# Editing a nanobody against a Bacteroidota protein

The target was a type 1 periplasmic binding fold superfamily protein from Bacteroidota.

Target sequence: MRIPKMKVSMNNLMRSMLMLAAVFFFSQCDTEDPEPENEEELITTVTLTFSPAGDGEDVLFRVYDEDGDGPIEPVYTNGILEANTTYTVAVEVLNEEEGEDITEEILEEDEEHQFFFRTSNGLNLEFAYNDTDGDGNPIGLSTVFVTGEASEGTLTVTLRHEPNKEAEGVKSGDIANAGGETDVEAVFDVVIQ

Starting nanobody, numbered sequentially along the chain: QVQLVETGGGLVQPGGSLRLSCTASGFNLVLFAMNWVRQAPGKGLEWLSGITALEDKTYYADSVKGRFTISRDNAKNTLYLQMNSLQPDDTAVYFCARDPGVDGIGDMDYWGQGTQVTVSS

Structure prediction before any mutation:
Amino acid sequence: MRIPKMKVSMNNLMRSMLMLAAVFFFSQCDTEDPEPENEEELITTVTLTFSPAGDGEDVLFRVYDEDGDGPIEPVYTNGILEANTTYTVAVEVLNEEEGEDITEEILEEDEEHQFFFRTSNGLNLEFAYNDTDGDGNPIGLSTVFVTGEASEGTLTVTLRHEPNKEAEGVKSGDIANAGGETDVEAVFDVVIQ
Amino acid sequence: QVQLVETGGGLVQPGGSLRLSCTASGFNLVLFAMNWVRQAPGKGLEWLSGITALEDKTYYADSVKGRFTISRDNAKNTLYLQMNSLQPDDTAVYFCARDPGVDGIGDMDYWGQGTQVTVSS
């Protein structure tokens, strides 16, 4: 079914009210310095922290690649997720070689960044976005994941720079029409038990 | 394949009640904010009610508050709209719609086909 291009106004109002608190935490500068976002930037480290809704310990997935996309092989830390569990997931992006917090830069340019998450067939893992940019579209620095029954597979995490968030499927997490350029992509081995 | 299928519409007399159902397939309903929206003949879309993911917080437009109740059964992957005290100006096609975010981003990415509700004597 095709819906008119105009958004439903009450959903926009409800959305705006819920998002005002998040905007306060990110409004530090009166004017943004023109730092080249991810241009010439080295991303060495991507960390996903899975925090269970109930009792349990955080589970980390991390990739470290000293030279980013270069010939040095990345080093992965792959955690193990509990079956039938809800996790809040935070993504952190760093250049550890220069001590730079790229996550902060992504937040400053949030309308120009989106993370995408793709699971391999047979991995009982689903997600939804838990954050929004200045236009009300997803970023993916905060998500919620739900595990099903025990399974294993891969989770691909892709950061796109300047995606078309209005293209079909992109706000829902489908990378196919996103366009833009890939800033980083990591493939984690995931075990759910 | 993501699908939403509405059922439960029909003809009802003023003051009557209907319960609409929206069965989801291809995704886990618990992860997404869900909404009911209607379109009266010749009118634009009117948002009626929403329910957040996980915590099931509910919201209503003033036009239906107190008469309509949104709920869901995650085990059946089904969203509901209980409609009471129906009046002729409630006549519309009723749609369920998914918001791709946990608390909703204000854009709905998947819609059902709609179910007709007609309130007439």

All structures and changes in binding were computed predictions, not measurements.

## 1. Candidate D107N

The edit D107N brought a large predicted loss against the starting design, which served as the first template (the best design so far). In the binder's CDR3, Asp107 had formed a salt bridge with target Lys171 while lying near the like charge of target Glu166. With neutral asparagine, the complex could not be modelled reliably. The salt bridge may have mattered in this template, but no trustworthy new contacts were available to check that.

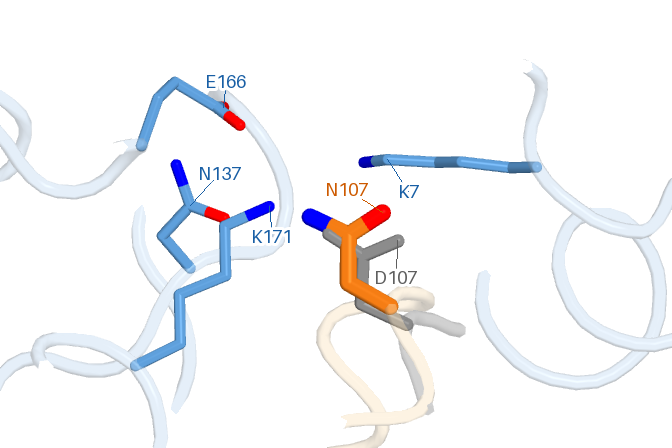
D107N laid onto the template's pose, with the old side chain gray, the new one orange, and target Lys7, Asn137, Glu166 and Lys171 blue. Only one of the repeated predictions is pictured each time, with dashes for its possible hydrogen bonds; a bond that most other predictions lack is treated as absent in the text.

## 2. Candidate N35S

N35S, in CDR1, was predicted to be harmful. Binder Asn35 had made no consistent contact with the target, and serine only grazed target Pro4. The nanobody shifted, bringing its Ile105 against target Pro138. These contacts did not explain the loss.

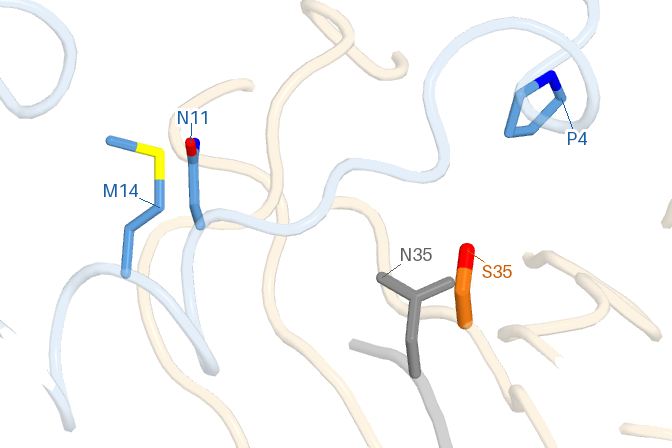
N35S with target Pro4, Asn11 and Met14.

## 3. Candidate G104Q

A large predicted loss followed G104Q in CDR3. Binder Gly104 had no regular partner on the target, and the glutamine candidate gave no dependable binding arrangement. A long polar side chain may have suited this spot poorly, though the cause remained unclear.

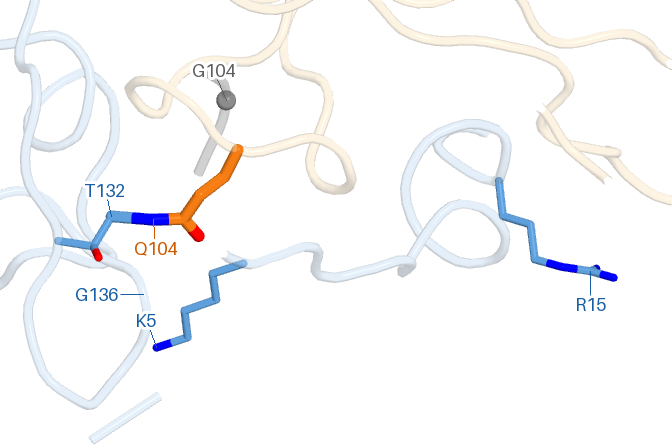
G104Q with target Lys5, Arg15, Thr132 and Gly136.

## 4. Candidate G104V

G104V produced a predicted gain. Where glycine had lacked a steady contact, valine brushed target Arg2, Ile3 and Pro4. The pose moved, and binder Val102 lost its packing against target Ala128. Such faint new contacts explained little; perhaps the compact, branched valine steadied CDR3 in a way glutamine could not. This candidate became the template.

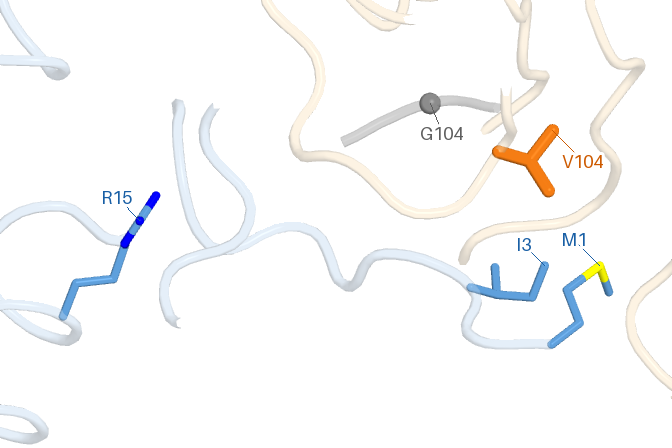
G104V with target Met1, Ile3 and Arg15.

## 5. Candidate R98H

At the base of CDR3, R98H was predicted to be very harmful. Binder Arg98 had only skimmed target Ser172, yet with histidine the nanobody could not be placed with confidence. So light a contact hardly accounted for the result, and arginine may instead have supported the loop's shape.

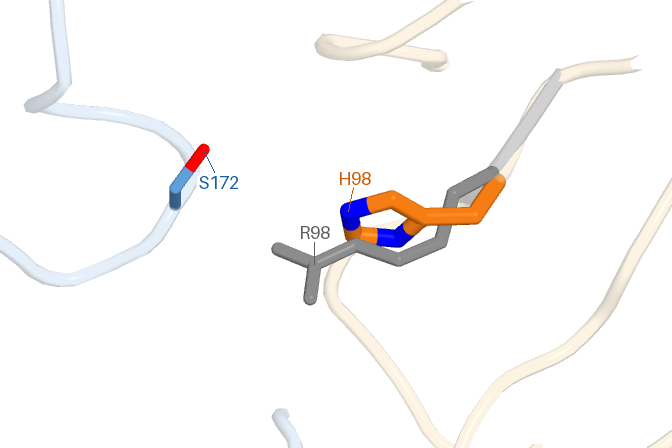
R98H laid onto the template's pose, with target Ser172.

## 6. Candidate L31H with R98H

Combining L31H and R98H gave a large predicted loss. In CDR1, binder Leu31 had rested against target Glu126, Phe127, Ala128 and Val146, while binder Arg98 lightly touched target Ser172. No reliable pose emerged with the two histidines. Because R98H alone had already caused a large loss, the effect of L31H could not be judged.

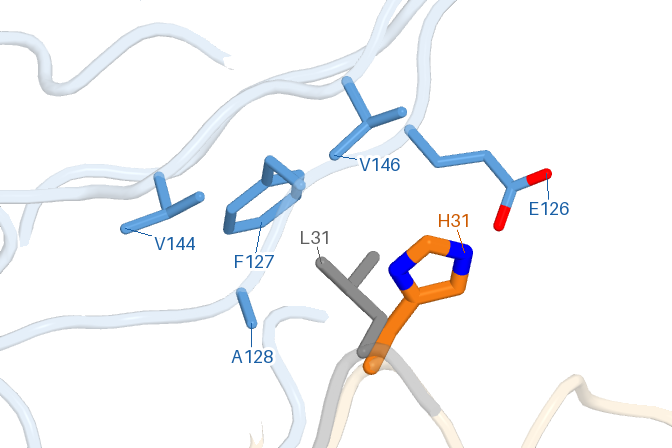
L31H laid onto the template's pose, with target Glu126, Phe127, Ala128, Val144 and Val146.

## 7. Candidate P100V

P100V was predicted to be harmless, with no real change either way. Proline and valine at this CDR3 position both lay against target Lys171, suggesting that either small nonpolar side chain could meet the lysine's hydrocarbon stem. The template kept Pro100.

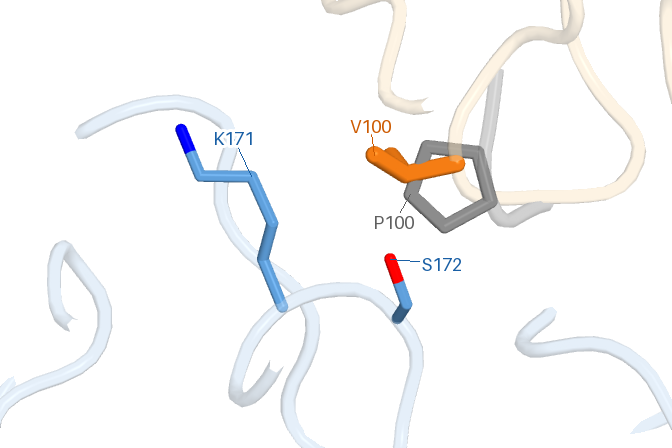
P100V with target Lys171 and Ser172.

## 8. Candidate D107Y

The outcome of D107Y was a predicted loss. In this template, binder Asp107 sat near negatively charged target Glu166 and lacked its earlier salt bridge. Tyrosine removed that like-charge pairing and packed against target Lys171 as the pose shifted. Both changes looked favorable, so the contacts left the loss unexplained.

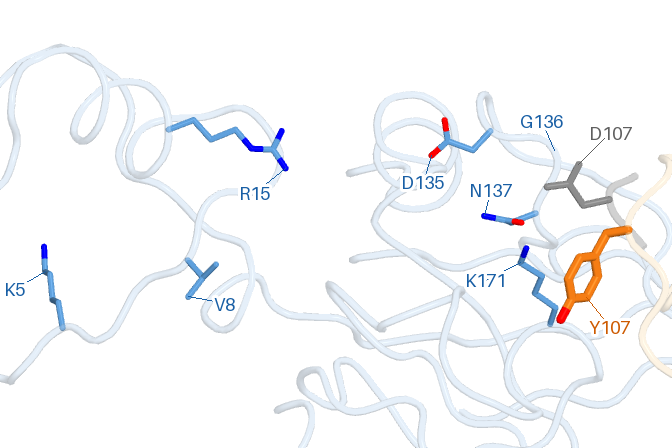
D107Y with target residues including Asp135, Gly136, Asn137 and Lys171.

## 9. Candidate N28T

In CDR1, N28T was predicted to be helpful. Binder Asn28 had scarcely reached Glu126, on a target strand. In the adjusted pose, Thr28 hydrogen-bonded to that glutamate through both backbone and side chain. A hydroxyl held close to the main chain probably suited this arrangement. The template now carried N28T and G104V.

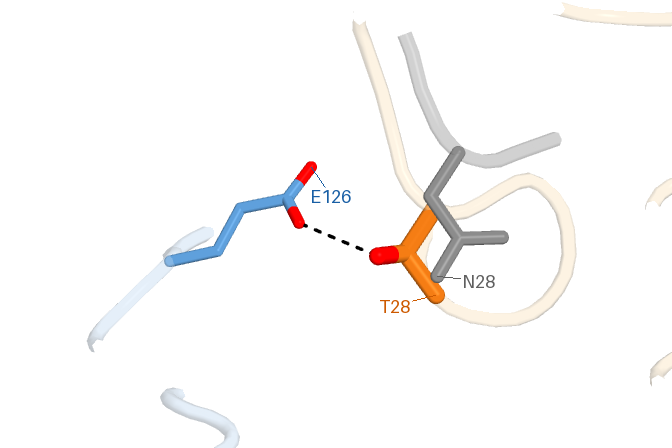
N28T with target Glu126.

## 10. Candidate L31I with D107N

Together, L31I and D107N yielded a predicted gain. Binder Ile31 covered the same target strand residues as leucine had: Glu126, Phe127, Ala128, Val144 and Val146. Binder Asp107, which had regained its salt bridge to target Lys171 in this template, gave way to an asparagine that still packed against the lysine. It also hydrogen-bonded to target Lys171, Asn137 and the backbone of Gly136. The pose shifted, and binder Asp109 settled against target Lys171 and Ser172.

An amide can both donate and accept hydrogen bonds, which plausibly allowed this network. However, D107N alone had been very harmful in the starting design, so its effect probably depended on the surrounding sequence. Neither edit could take sole credit, and both entered the template.

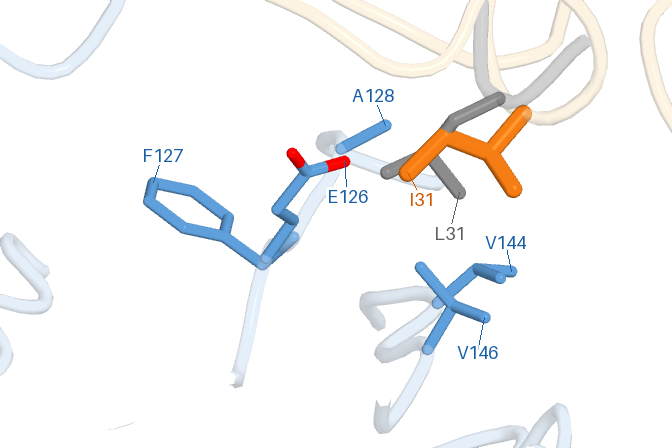
L31I with target Glu126, Phe127, Ala128, Val144 and Val146.

## 11. Candidate L54W

L54W, in CDR2, left predicted binding essentially unchanged. Binder Leu54 had leaned on target Thr86 and Val144, whereas tryptophan met Thr86 and Val146. As the nanobody moved, its Ile31 also lost contact with target Val144. The larger ring seemed merely to trade contacts, and the template retained leucine.

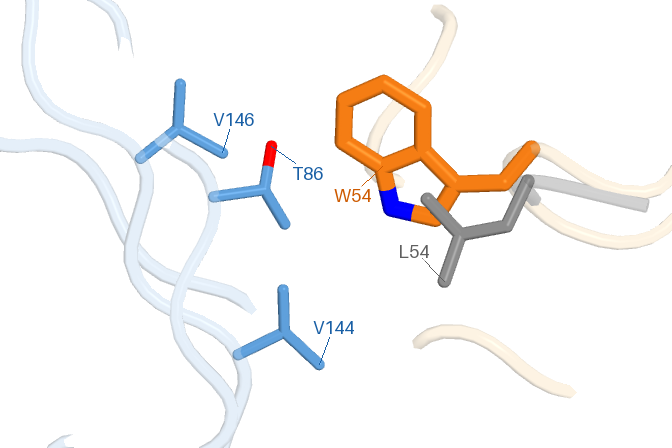
L54W with the old binder laid onto the new pose, showing target Thr86, Val144 and Val146.

## 12. Candidate D109Y

D109Y was predicted to be strongly harmful. In CDR3, binder Asp109 had nestled against the target's helical Lys171 and Ser172 and hydrogen-bonded to the serine. The tyrosine candidate had no trustworthy pose. A bulky ring probably could not reproduce the short carboxylate's fit beside this helix.

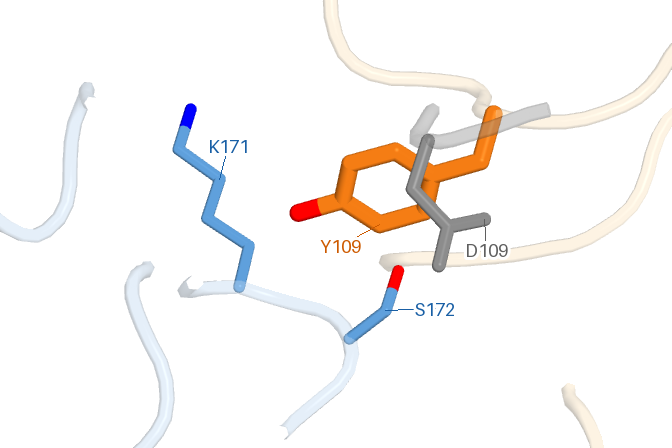
D109Y with target Lys171 and Ser172.

## 13. Candidate F32R with N107D

Pairing F32R with N107D led to a predicted loss. In CDR1, binder Arg32 kept phenylalanine's contact with target Ala128 and added a hydrogen bond to the backbone of target Phe127. Binder Asp107 formed salt bridges with target Lys5 and Lys171 but gave up the bonds to Gly136 and Asn137. In the altered pose, binder Asp109 no longer packed against target Lys171. The salt bridges may have been worth less than the amide's network, although the two edits were not separated.

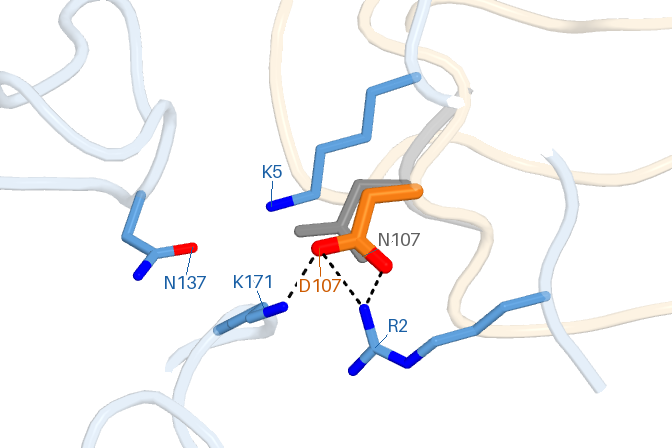
N107D with the old binder laid onto the new pose, showing target Arg2, Lys5, Asn137 and Lys171.

## 14. Candidate F32I with I105D

For F32I with I105D, the predicted loss was large. Binder Phe32 had packed against target Ala128, and Ile105 in CDR3 against the target loop residues Thr132 and Gly136. Their replacements hardly reached those partners. As the pose changed, binder Asn107 lost its hydrogen bonds to target Asn137 and Lys171, and binder Asp109 lost its packing on that lysine. Looser packing may have unsettled the polar network, but either edit could have been responsible.

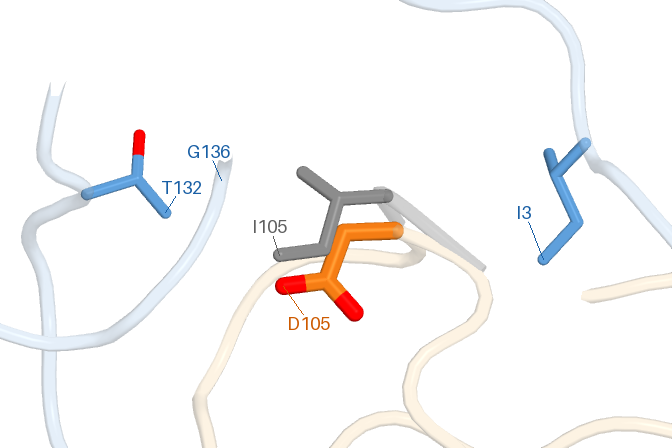
I105D with target Ile3, Thr132 and Gly136.

## 15. Candidate V102P

The CDR3 edit V102P was predicted to be very harmful. Binder Val102 had shared a backbone-to-backbone hydrogen bond with target Tyr129 and lain against target Asn130 and Val144. Proline kept only the Asn130 contact. The pose shifted, separating binder Asn107 from target Asn137 and binder Asp109 from target Lys171. Proline lacks a backbone NH and restricts the main chain, which likely prevented pairing with the target strand.

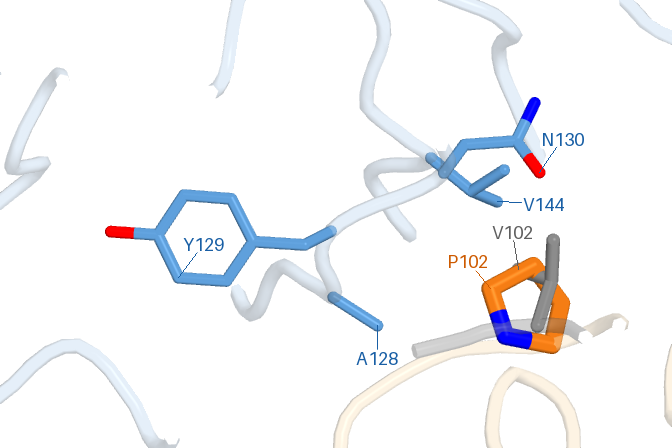
V102P with target Ala128, Tyr129, Asn130 and Val144.

## 16. Candidate T28Q

T28Q resulted in a predicted loss. Binder Gln28 preserved the backbone hydrogen bond to target Glu126 and packed against target Glu126 and Val146, but threonine's side-chain hydrogen bond disappeared. The added packing apparently did not compensate, and the template kept Thr28.

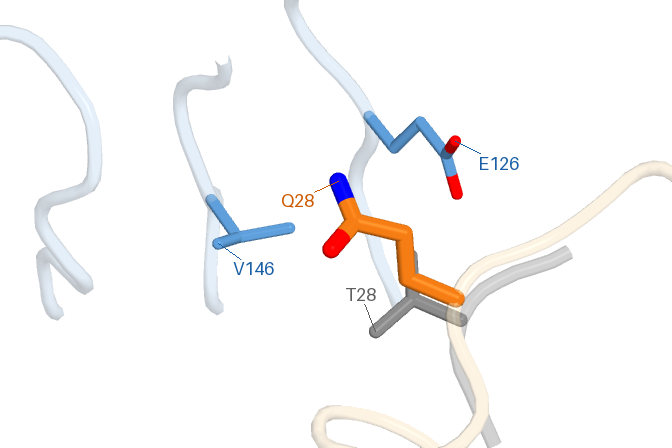
T28Q with target Glu126 and Val146.

## The final design and what the target favored

Candidate 10 was the best overall. Carrying N28T, L31I, G104V and D107N, it showed a large predicted gain over the start and a confidently modelled interface.

Final sequence: QVQLVETGGGLVQPGGSLRLSCTASGFTLVIFAMNWVRQAPGKGLEWLSGITALEDKTYYADSVKGRFTISRDNAKNTLYLQMNSLQPDDTAVYFCARDPGVDVIGNMDYWGQGTQVTVSS

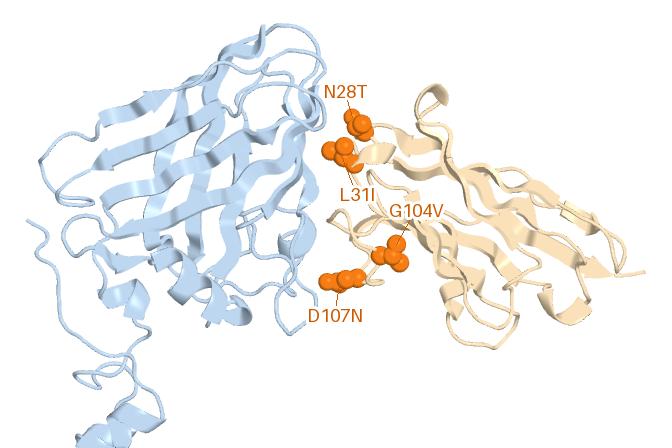
The whole final complex, with the target pale blue, the binder pale orange, and side chains that differ from the start as orange spheres.

Along the target's strands, the predictions favored a short hydroxyl side chain at binder position 28, bonding to target Glu126. Nonpolar side chains at binder positions 31, 32 and 54 covered the surface around target Ala128, Val144 and Val146. Binder position 102 appeared to need a backbone free to pair with target Tyr129.

At the target's loop and helix, the favored design placed hydrophobic Ile105 against target Thr132 and Gly136, and a small nonpolar residue at position 100 against target Lys171. Binder Asp109 bonded to target Ser172, while binder Asn107 linked target Gly136, Asn137 and Lys171, though that amide was favored only alongside the other retained edits. At binder position 104, valine was preferred to glycine and glutamine.

The predictions argued against giving the binder proline at 102, tyrosine at 107 or 109, glutamine at 28, or F32I together with I105D, and extra bulk at 54 offered nothing. They also favored keeping binder Asn35 and Arg98, even though those residues made little contact with the target.